The site on this target, a transmembrane protein from Planctomycetota, poses a problem of mixed chemistry. Its strands and loops carry hydrophobic side chains interspersed with charged and polar ones, so a binder must cover greasy surface without stranding groups that need hydrogen bonds. The structures and effects on binding described here all come from computation, not experiment.

The target, possibly a single domain of the protein: MTSKKLTLADLENNEPLPEILEAEWAKDQVLQLFADLSEGADVQHVQMKSTATDATVSLAEAASAFAADEAQAIQVRYVFENEMWCDTIMPGNPTTKIIRNRLPTG

The starting 79-residue minibinder: MRLRFRRRRGSAFAYAWYDALRARARRRGLPLAELNLMPTPEDVAIVRRFYAANRGRMSPEEQREVQAAIRSFEELVAR

Structure prediction before any mutation:
């Protein structure tokens, strides 16, 4: 017996749902994401959690730490096409989970 | 657009976590765009309660995906 899929309407009462995207990507896809953000987005803030720190870093520092398997989590807040987004990047094995939230700005 | 995902819309887990973030923004008196969105132990607790309340409506595949996401959050906040 297949359970009915939980719909987004079941979770909300009278409010439009924000756009939320998920991916599970291989390491090279995530490295491309960092490159794409560097080239195409107005990066506002990058937070990185590692073994000893939970601190603001540059996008380049986060990308380097990710490449070296040193980051436990990275969040990038950025503006793209006049909308604010936050990508939460959670490295794992064999894939990295990414959750992208659109953030209201007004 | 290179930045756009070609993957599916967010799972029920992602939306439950978004609701938890909105609640945190309200408690802190901050707009969501100004909030630190790194997962917290409180977020994990909220998402676990959401899972417990809704797992009967999830397929086995959805249950596995949500549980894996919860474990990822738990590992992150435990570090």
């Amino acid at each position: 017996m297949t359970s009915k899929k939980l719909t987004l309407a079941d979770l909300e009462n009278n409010e439009p749902l924000p756009e939320i995207l998920e991916a599970e990507w291989a390491k090279d896809q995530v490295l491309q994401l960092f490159a794409d953000l560097s080239e195409g987005a107005d990066v506002q803030h990058v937070q990185m959690k590692s073994t000893a720190t939970d601190a603001t870093v540059s996008l380049a520092e986060a990308a380097s730490a990710f490449a070296a398997d040193e980051a436990q989590a990275i969040q990038v807040r950025y503006v793209f096409e006049n909308e604010m987004w936050c990508d939460t990047i959670m490295p794992g094995n064999p894939t990295t989970k990414i959750i992208r939230n659109r953030l209201p700005t007004g | 657009m290179r930045l756009r995902f070609r993957r599916r819309r967010g799972s029920a887990f992602a939306y439950a976590w978004y609701d938890a973030l909105r609640a945190r923004a309200r408690r802190r008196g901050l707009p969501l765009a100004e909030l630190n969105l790194m997962p917290t132990p409180e977020d994990v607790a909220i998402v676990r309660r959401f899972y417990a309340a809704n797992r009967g409506r999830m397929s086995p595949e959805e249950q596995r995906e949500v549980q894996a996401a919860i474990r990822s959050f738990e590992e992150l906040v435990a570090r």

Each trial makes substitutions in the binder, working from the running best, which is initially the starting design.

## Trial 1: Y18->Q/M38->H

Binder Y18, in helix 1, rests on target P18, I20 and N101. Loop residue M38 lies against target Q47, A73 and Q75, with a backbone hydrogen bond to Q75. The variant's predicted affinity comes out behind the running best. No reliable pose emerges; both positions become more polar, and either could be responsible.

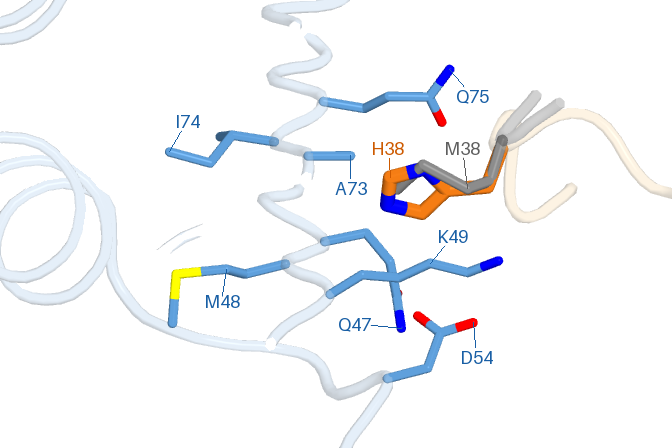
M38->H near target Q47, A73 and Q75, with the old side chain gray, the new one orange and the target blue. The close-ups each come from a single predicted structure, whose polar contacts are dashed; the text goes by what most predictions agree on, which may be fewer bonds.

## Trial 2: F13->I/Y18->N/R79->H

Besides Y18, this alters helix 1 residue F13, on target I99, and terminal R79, on target Q72. Should the binder carry these substitutions, its affinity is expected to fall sharply. The pose is uncertain, but removing two aromatic rings plausibly strips helix 1 of hydrophobic support.

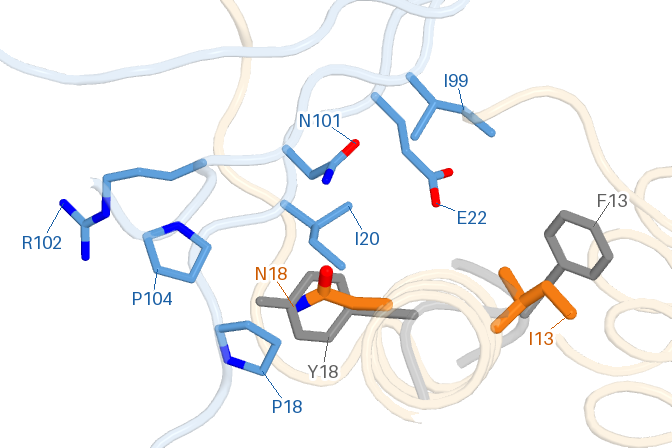
Y18->N and F13->I near target P18, I20, I99 and N101.

## Trial 3: M1->L/L35->D/L37->F

All three occupy loops. M1 touches target F80, L35's backbone bonds to target R77, and L37 covers target C86 and L103 while its backbone bonds to Q75. In the model, the variant looks neither better nor worse. L1 only grazes target D36, F37 adds target R77, and the backbone bonds at 35 and 37 survive. The pose shifts, apparently trading hydrogen bonds elsewhere for packing.

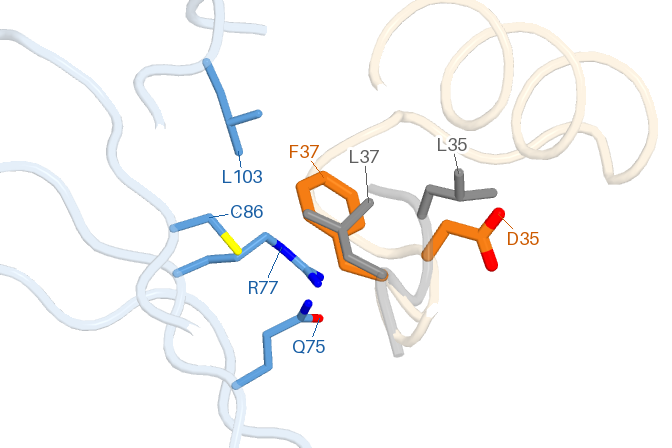
L37->F and L35->D beside target Q75, R77, C86 and L103.

## Trial 4: G10->R

Loop residue G10 pairs backbone to backbone with target I20. The variant is predicted to associate about as readily as the running best. R10 instead leans on target L17, perhaps offsetting the loss of that bond and of neighbouring ones to target E22 and P18.

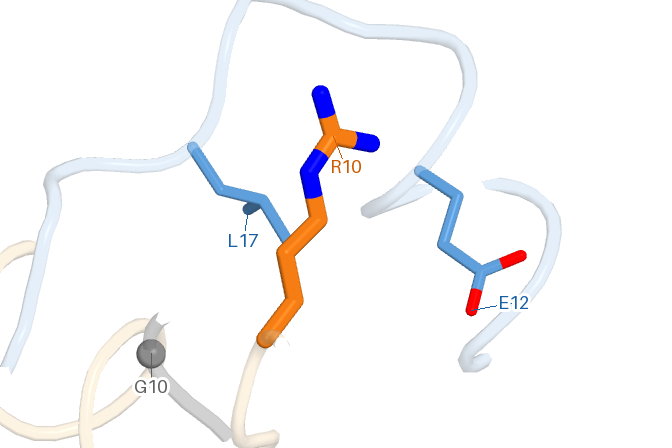
G10->R, with the designs superposed, near target E12 and L17.

## Trial 5: L37->A/P39->L/E62->Q

L37 covers target C86 and L103, adjacent P39 brushes target Q75, and E62 in helix 3 has no lasting partner. Predicted binding afterwards is much weaker. No dependable pose results. Alanine may leave the patch under 37 exposed, though losing proline could also loosen the loop.

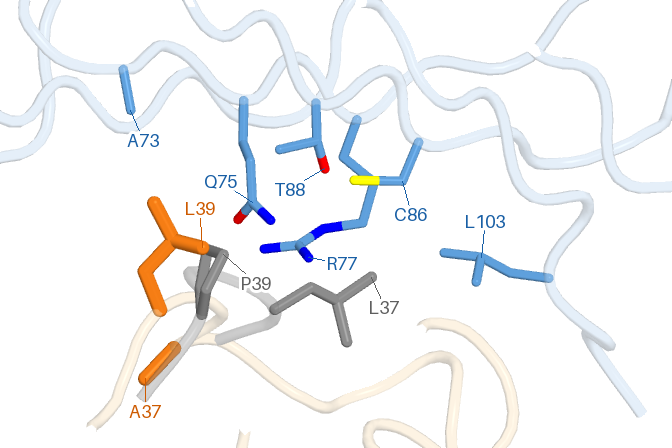
L37->A and P39->L, with the designs superposed, near target Q75, C86 and L103.

## Trial 6: A33->N/M38->H

Loop residue A33 bonds through its backbone to target R77, while M38 lies over target Q47, A73 and Q75. Computed affinity trails the running best, and the placement is unresolved. Histidine at 38 now features in two setbacks, suggesting that flexible methionine fits better, although it is never tested alone.

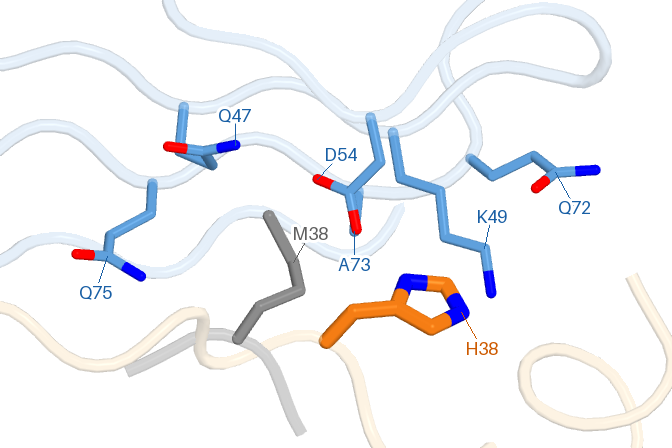
M38->H among target Q47, K49, A73 and Q75.

## Trial 7: A14->P/L76->A

A14 in helix 1 touches target E22. L76 in helix 3 contacts target K49, Q72 and A73, its backbone bonding to K49. With these substitutions, affinity is expected to drop. No pose is trustworthy; proline may distort helix 1, and alanine offers little of leucine's packing surface.

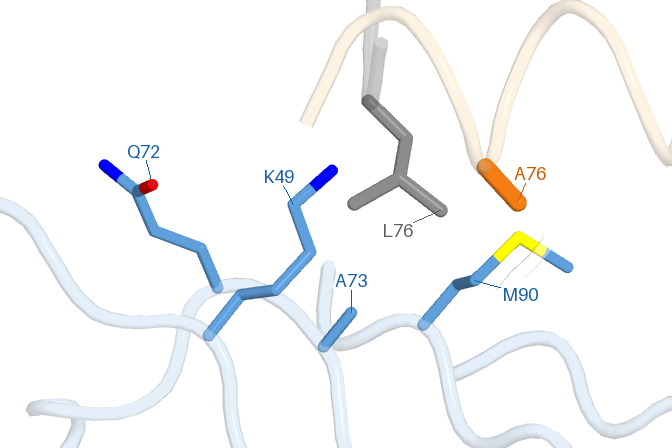
L76->A near target K49, Q72, A73 and M90.

## Trial 8: Y15->H/M58->I

Y15 in helix 1 covers target L17, P18 and I20 and hydrogen bonds to the P18 backbone; loop residue M58 has no steady contact. As modelled, the variant looks equal to the running best. H15 merely skims target T7 and I20, and I58 remains unengaged. A new salt bridge from binder R7 to target E19 may compensate.

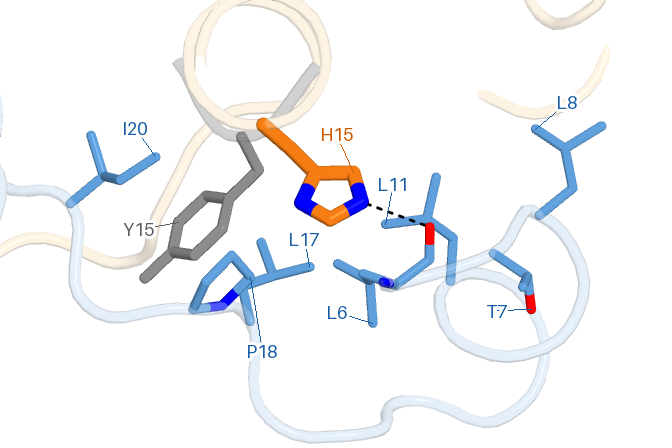
Y15->H near target T7, L17, P18 and I20.

## Trial 9: G10->V/F13->N/A14->K

These residues meet target I20, I99 and E22, respectively. The variant is predicted to associate less readily. With no convincing pose, the cause is open, but asparagine is a poor partner for isoleucine, and lysine may crowd the helix face.

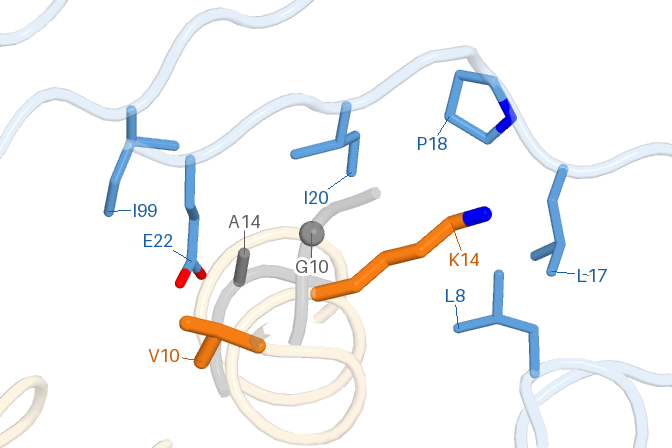
A14->K and G10->V, with the designs superposed, near target I20, E22 and I99.

## Trial 10: Y15->V

This substitution removes the ring covering target L17, P18 and I20. Computed binding is about the same. The pose shifts: V15 finds target L8 and L11, and binder F13 and A14 take up target I20, while hydrogen bonds from binder G10 and S11 disappear. This hydrophobic region seems to accept several packing arrangements.

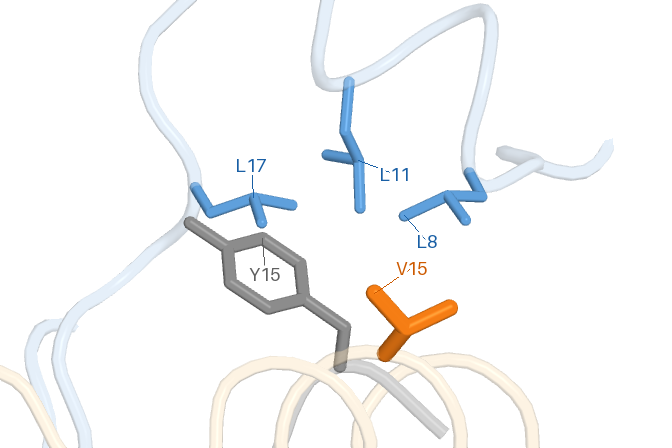
Y15->V, with the designs superposed, near target L8, L11 and L17.

## Trial 11: L35->A

L35 engages target R77 only through its backbone. The variant's predicted affinity comes out ahead, making it the running best. A35 keeps the same bond, so the contacts do not explain the gain. Together with the tolerated aspartate in trial 3, this suggests that leucine is dispensable here.

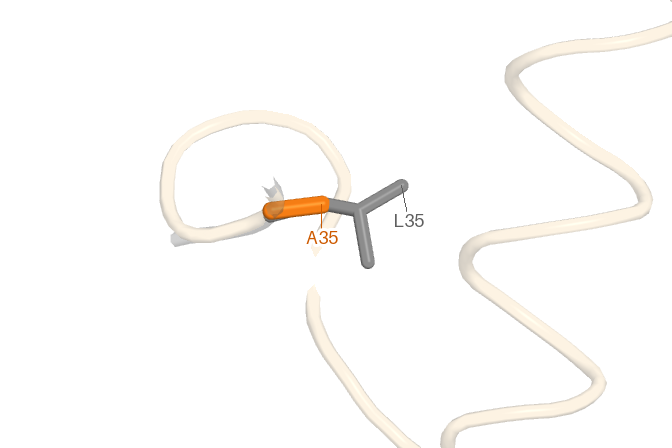
L35->A, with no target residue close enough to draw.

## Trial 12: F5->W/A69->M

Loop residue F5 nestles among target L21, E22, A23, W25, I98 and R100; A69 in helix 3 hardly reaches target K97. Affinity is expected to rise with this pair, and both are carried forward. W5 retains target L21, W25, I98 and R100, while M69 extends onto target K97 and I99. Either larger side chain could bury more nonpolar surface.

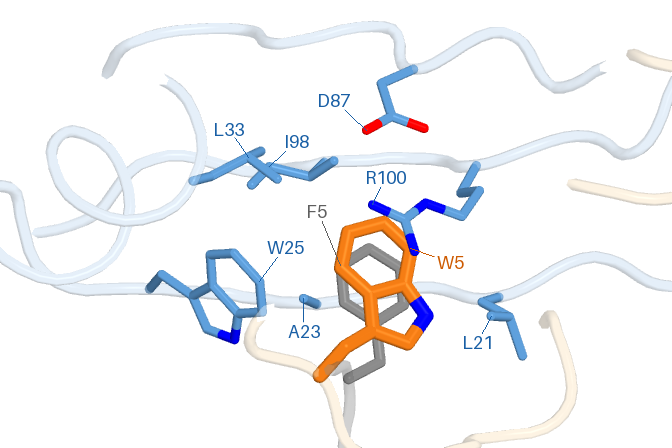
F5->W among target L21, W25, I98 and R100.

## Trial 13: A14->F

Small A14 sits against target E22. The modelled variant looks like a worse binder than the running best. F14 reaches target I20, I99 and N101, but binder F13 loses I99 and binder Y18 loses I20. The added ring seems to displace its neighbours, consistent with the setbacks involving proline and lysine here.

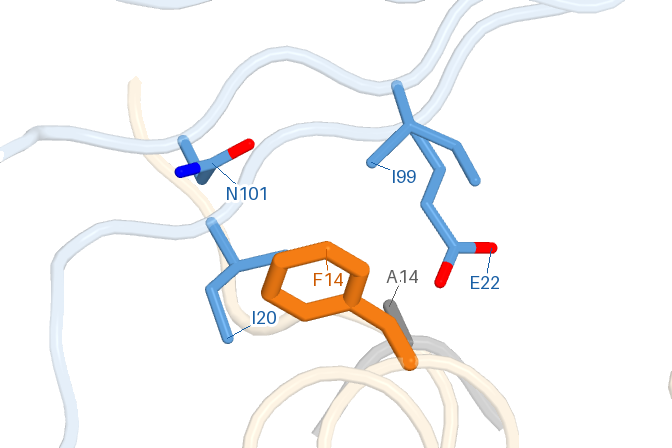
A14->F near target I20, E22, I99 and N101.

## Trial 14: D19->L/A53->E

D19 in helix 1 lies against target L6, and A53 in helix 2 grazes target K5. The variant is predicted to associate more readily and becomes the running best. L19 lightly touches target L11 and L17, while E53 finds no steady partner. Binder Y15 gains target L8 but loses its hydrogen bond, and binder R26 forms a salt bridge with target E15. Removing a charge from among leucines may help, though neither substitution is isolated.

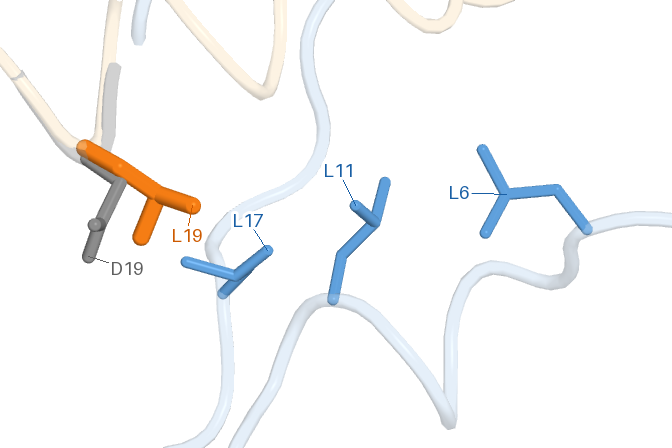
D19->L near target L6, L11 and L17.

## Trial 15: L32->I

Loop residue L32 rests on target P104. Predicted binding after the substitution is far weaker. I32 touches both target L103 and P104, yet the pose shifts, rearranging the binder's N-terminal contacts and breaking its G10 bond to target I20. Branching next to the backbone may strain the loop; the local contacts alone do not explain the loss.

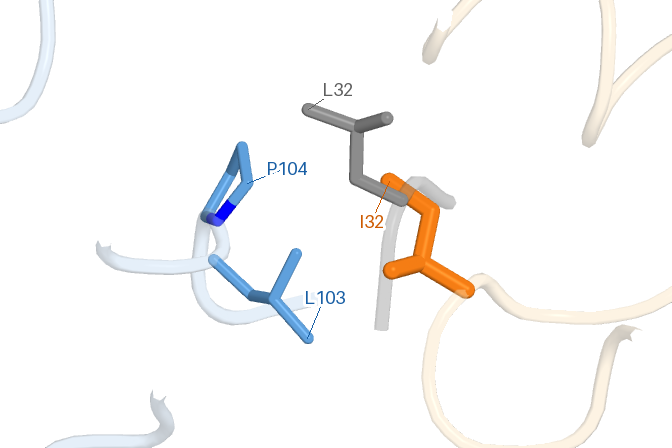
L32->I beside target L103 and P104.

## Trial 16: F73->L

F73 in helix 3 lies on target M90. The variant's computed affinity falls far behind the running best. L73 scarcely reaches M90, and binder L37 loses target L103. Methionine packs well against aromatic faces, which the smaller leucine probably cannot replace.

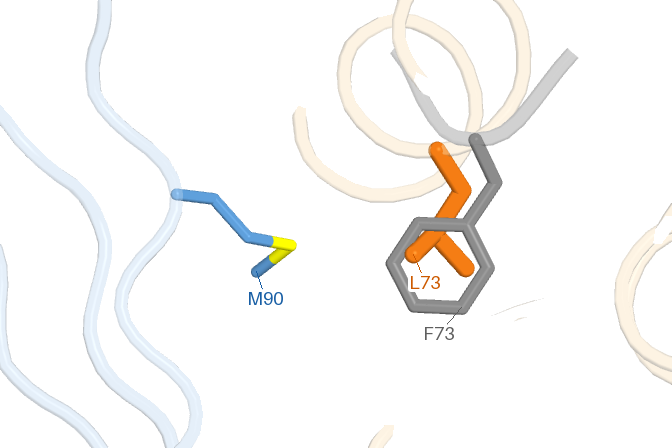
F73->L beside target M90.

## Trial 17: L3->M/A33->Q/M69->W

Loop residue L3 contacts target D36, L37 and F80. A33 now only skims target R77, M84, L103 and P104, and M69 covers target K97 and I99. With all three substitutions, affinity is expected to rise, and they are kept. M3 just brushes target D36, but Q33 lies on target M84 and L103 and bonds through its backbone to R77. W69 spans target K97, I98 and I99 and hydrogen bonds to E22. Indole plausibly suits this mixed surface, though the credit cannot be divided.

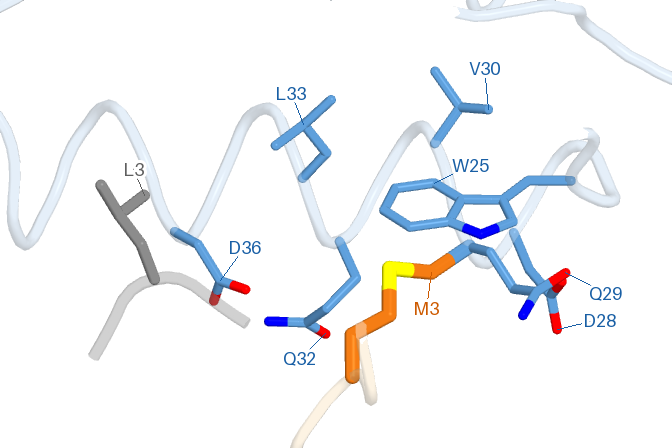
L3->M, with the designs superposed, near target W25, L33 and D36.

## What the target asks of a binder

The overall best design carries L3->M/F5->W/D19->L/A33->Q/L35->A/A53->E/A69->W. It has a confidently modelled interface and is predicted to bind far better than the start.

Its sequence: MRMRWRRRRGSAFAYAWYLALRARARRRGLPLQEANLMPTPEDVAIVRRFYAENRGRMSPEEQREVQAWIRSFEELVAR

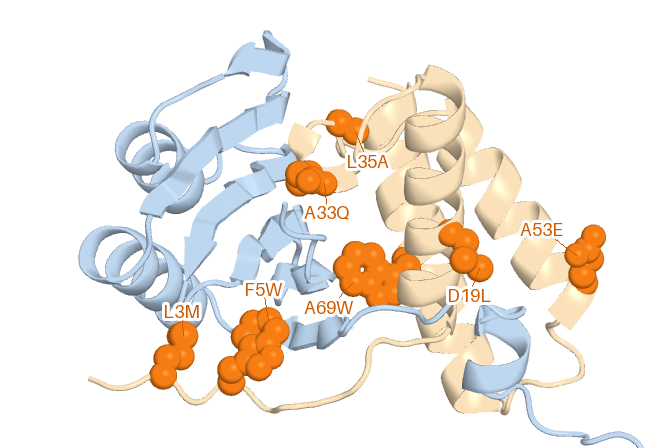
The final complex, with the target pale blue, the binder pale orange and side chains that differ from the start as orange spheres.

The predictions favor aromatic side chains over the target's strands: binder W5 by target W25 and I98, F13 and W17 on target I99, Y18 on target I20, W69 by target E22 and I99, and F73 on target M90. Hydrophobic binder L19, L37, M38 and L76 extend the coverage. Backbone bonds from binder 33, 37 and 38 hold target R77 and Q75, and binder R7, R22, R26, R57 and E62 supply salt bridges.

They also favor alanine at binder 14 and 35 and leucine at 32, whereas 10 and 15 tolerate some variation. The clearest things to avoid are bulk at 14, isoleucine at 32 and leucine at 73. Polar replacements at 13, 18 and 38, and alanine at 37 or 76, also look unfavorable, though only on the evidence of combined substitutions.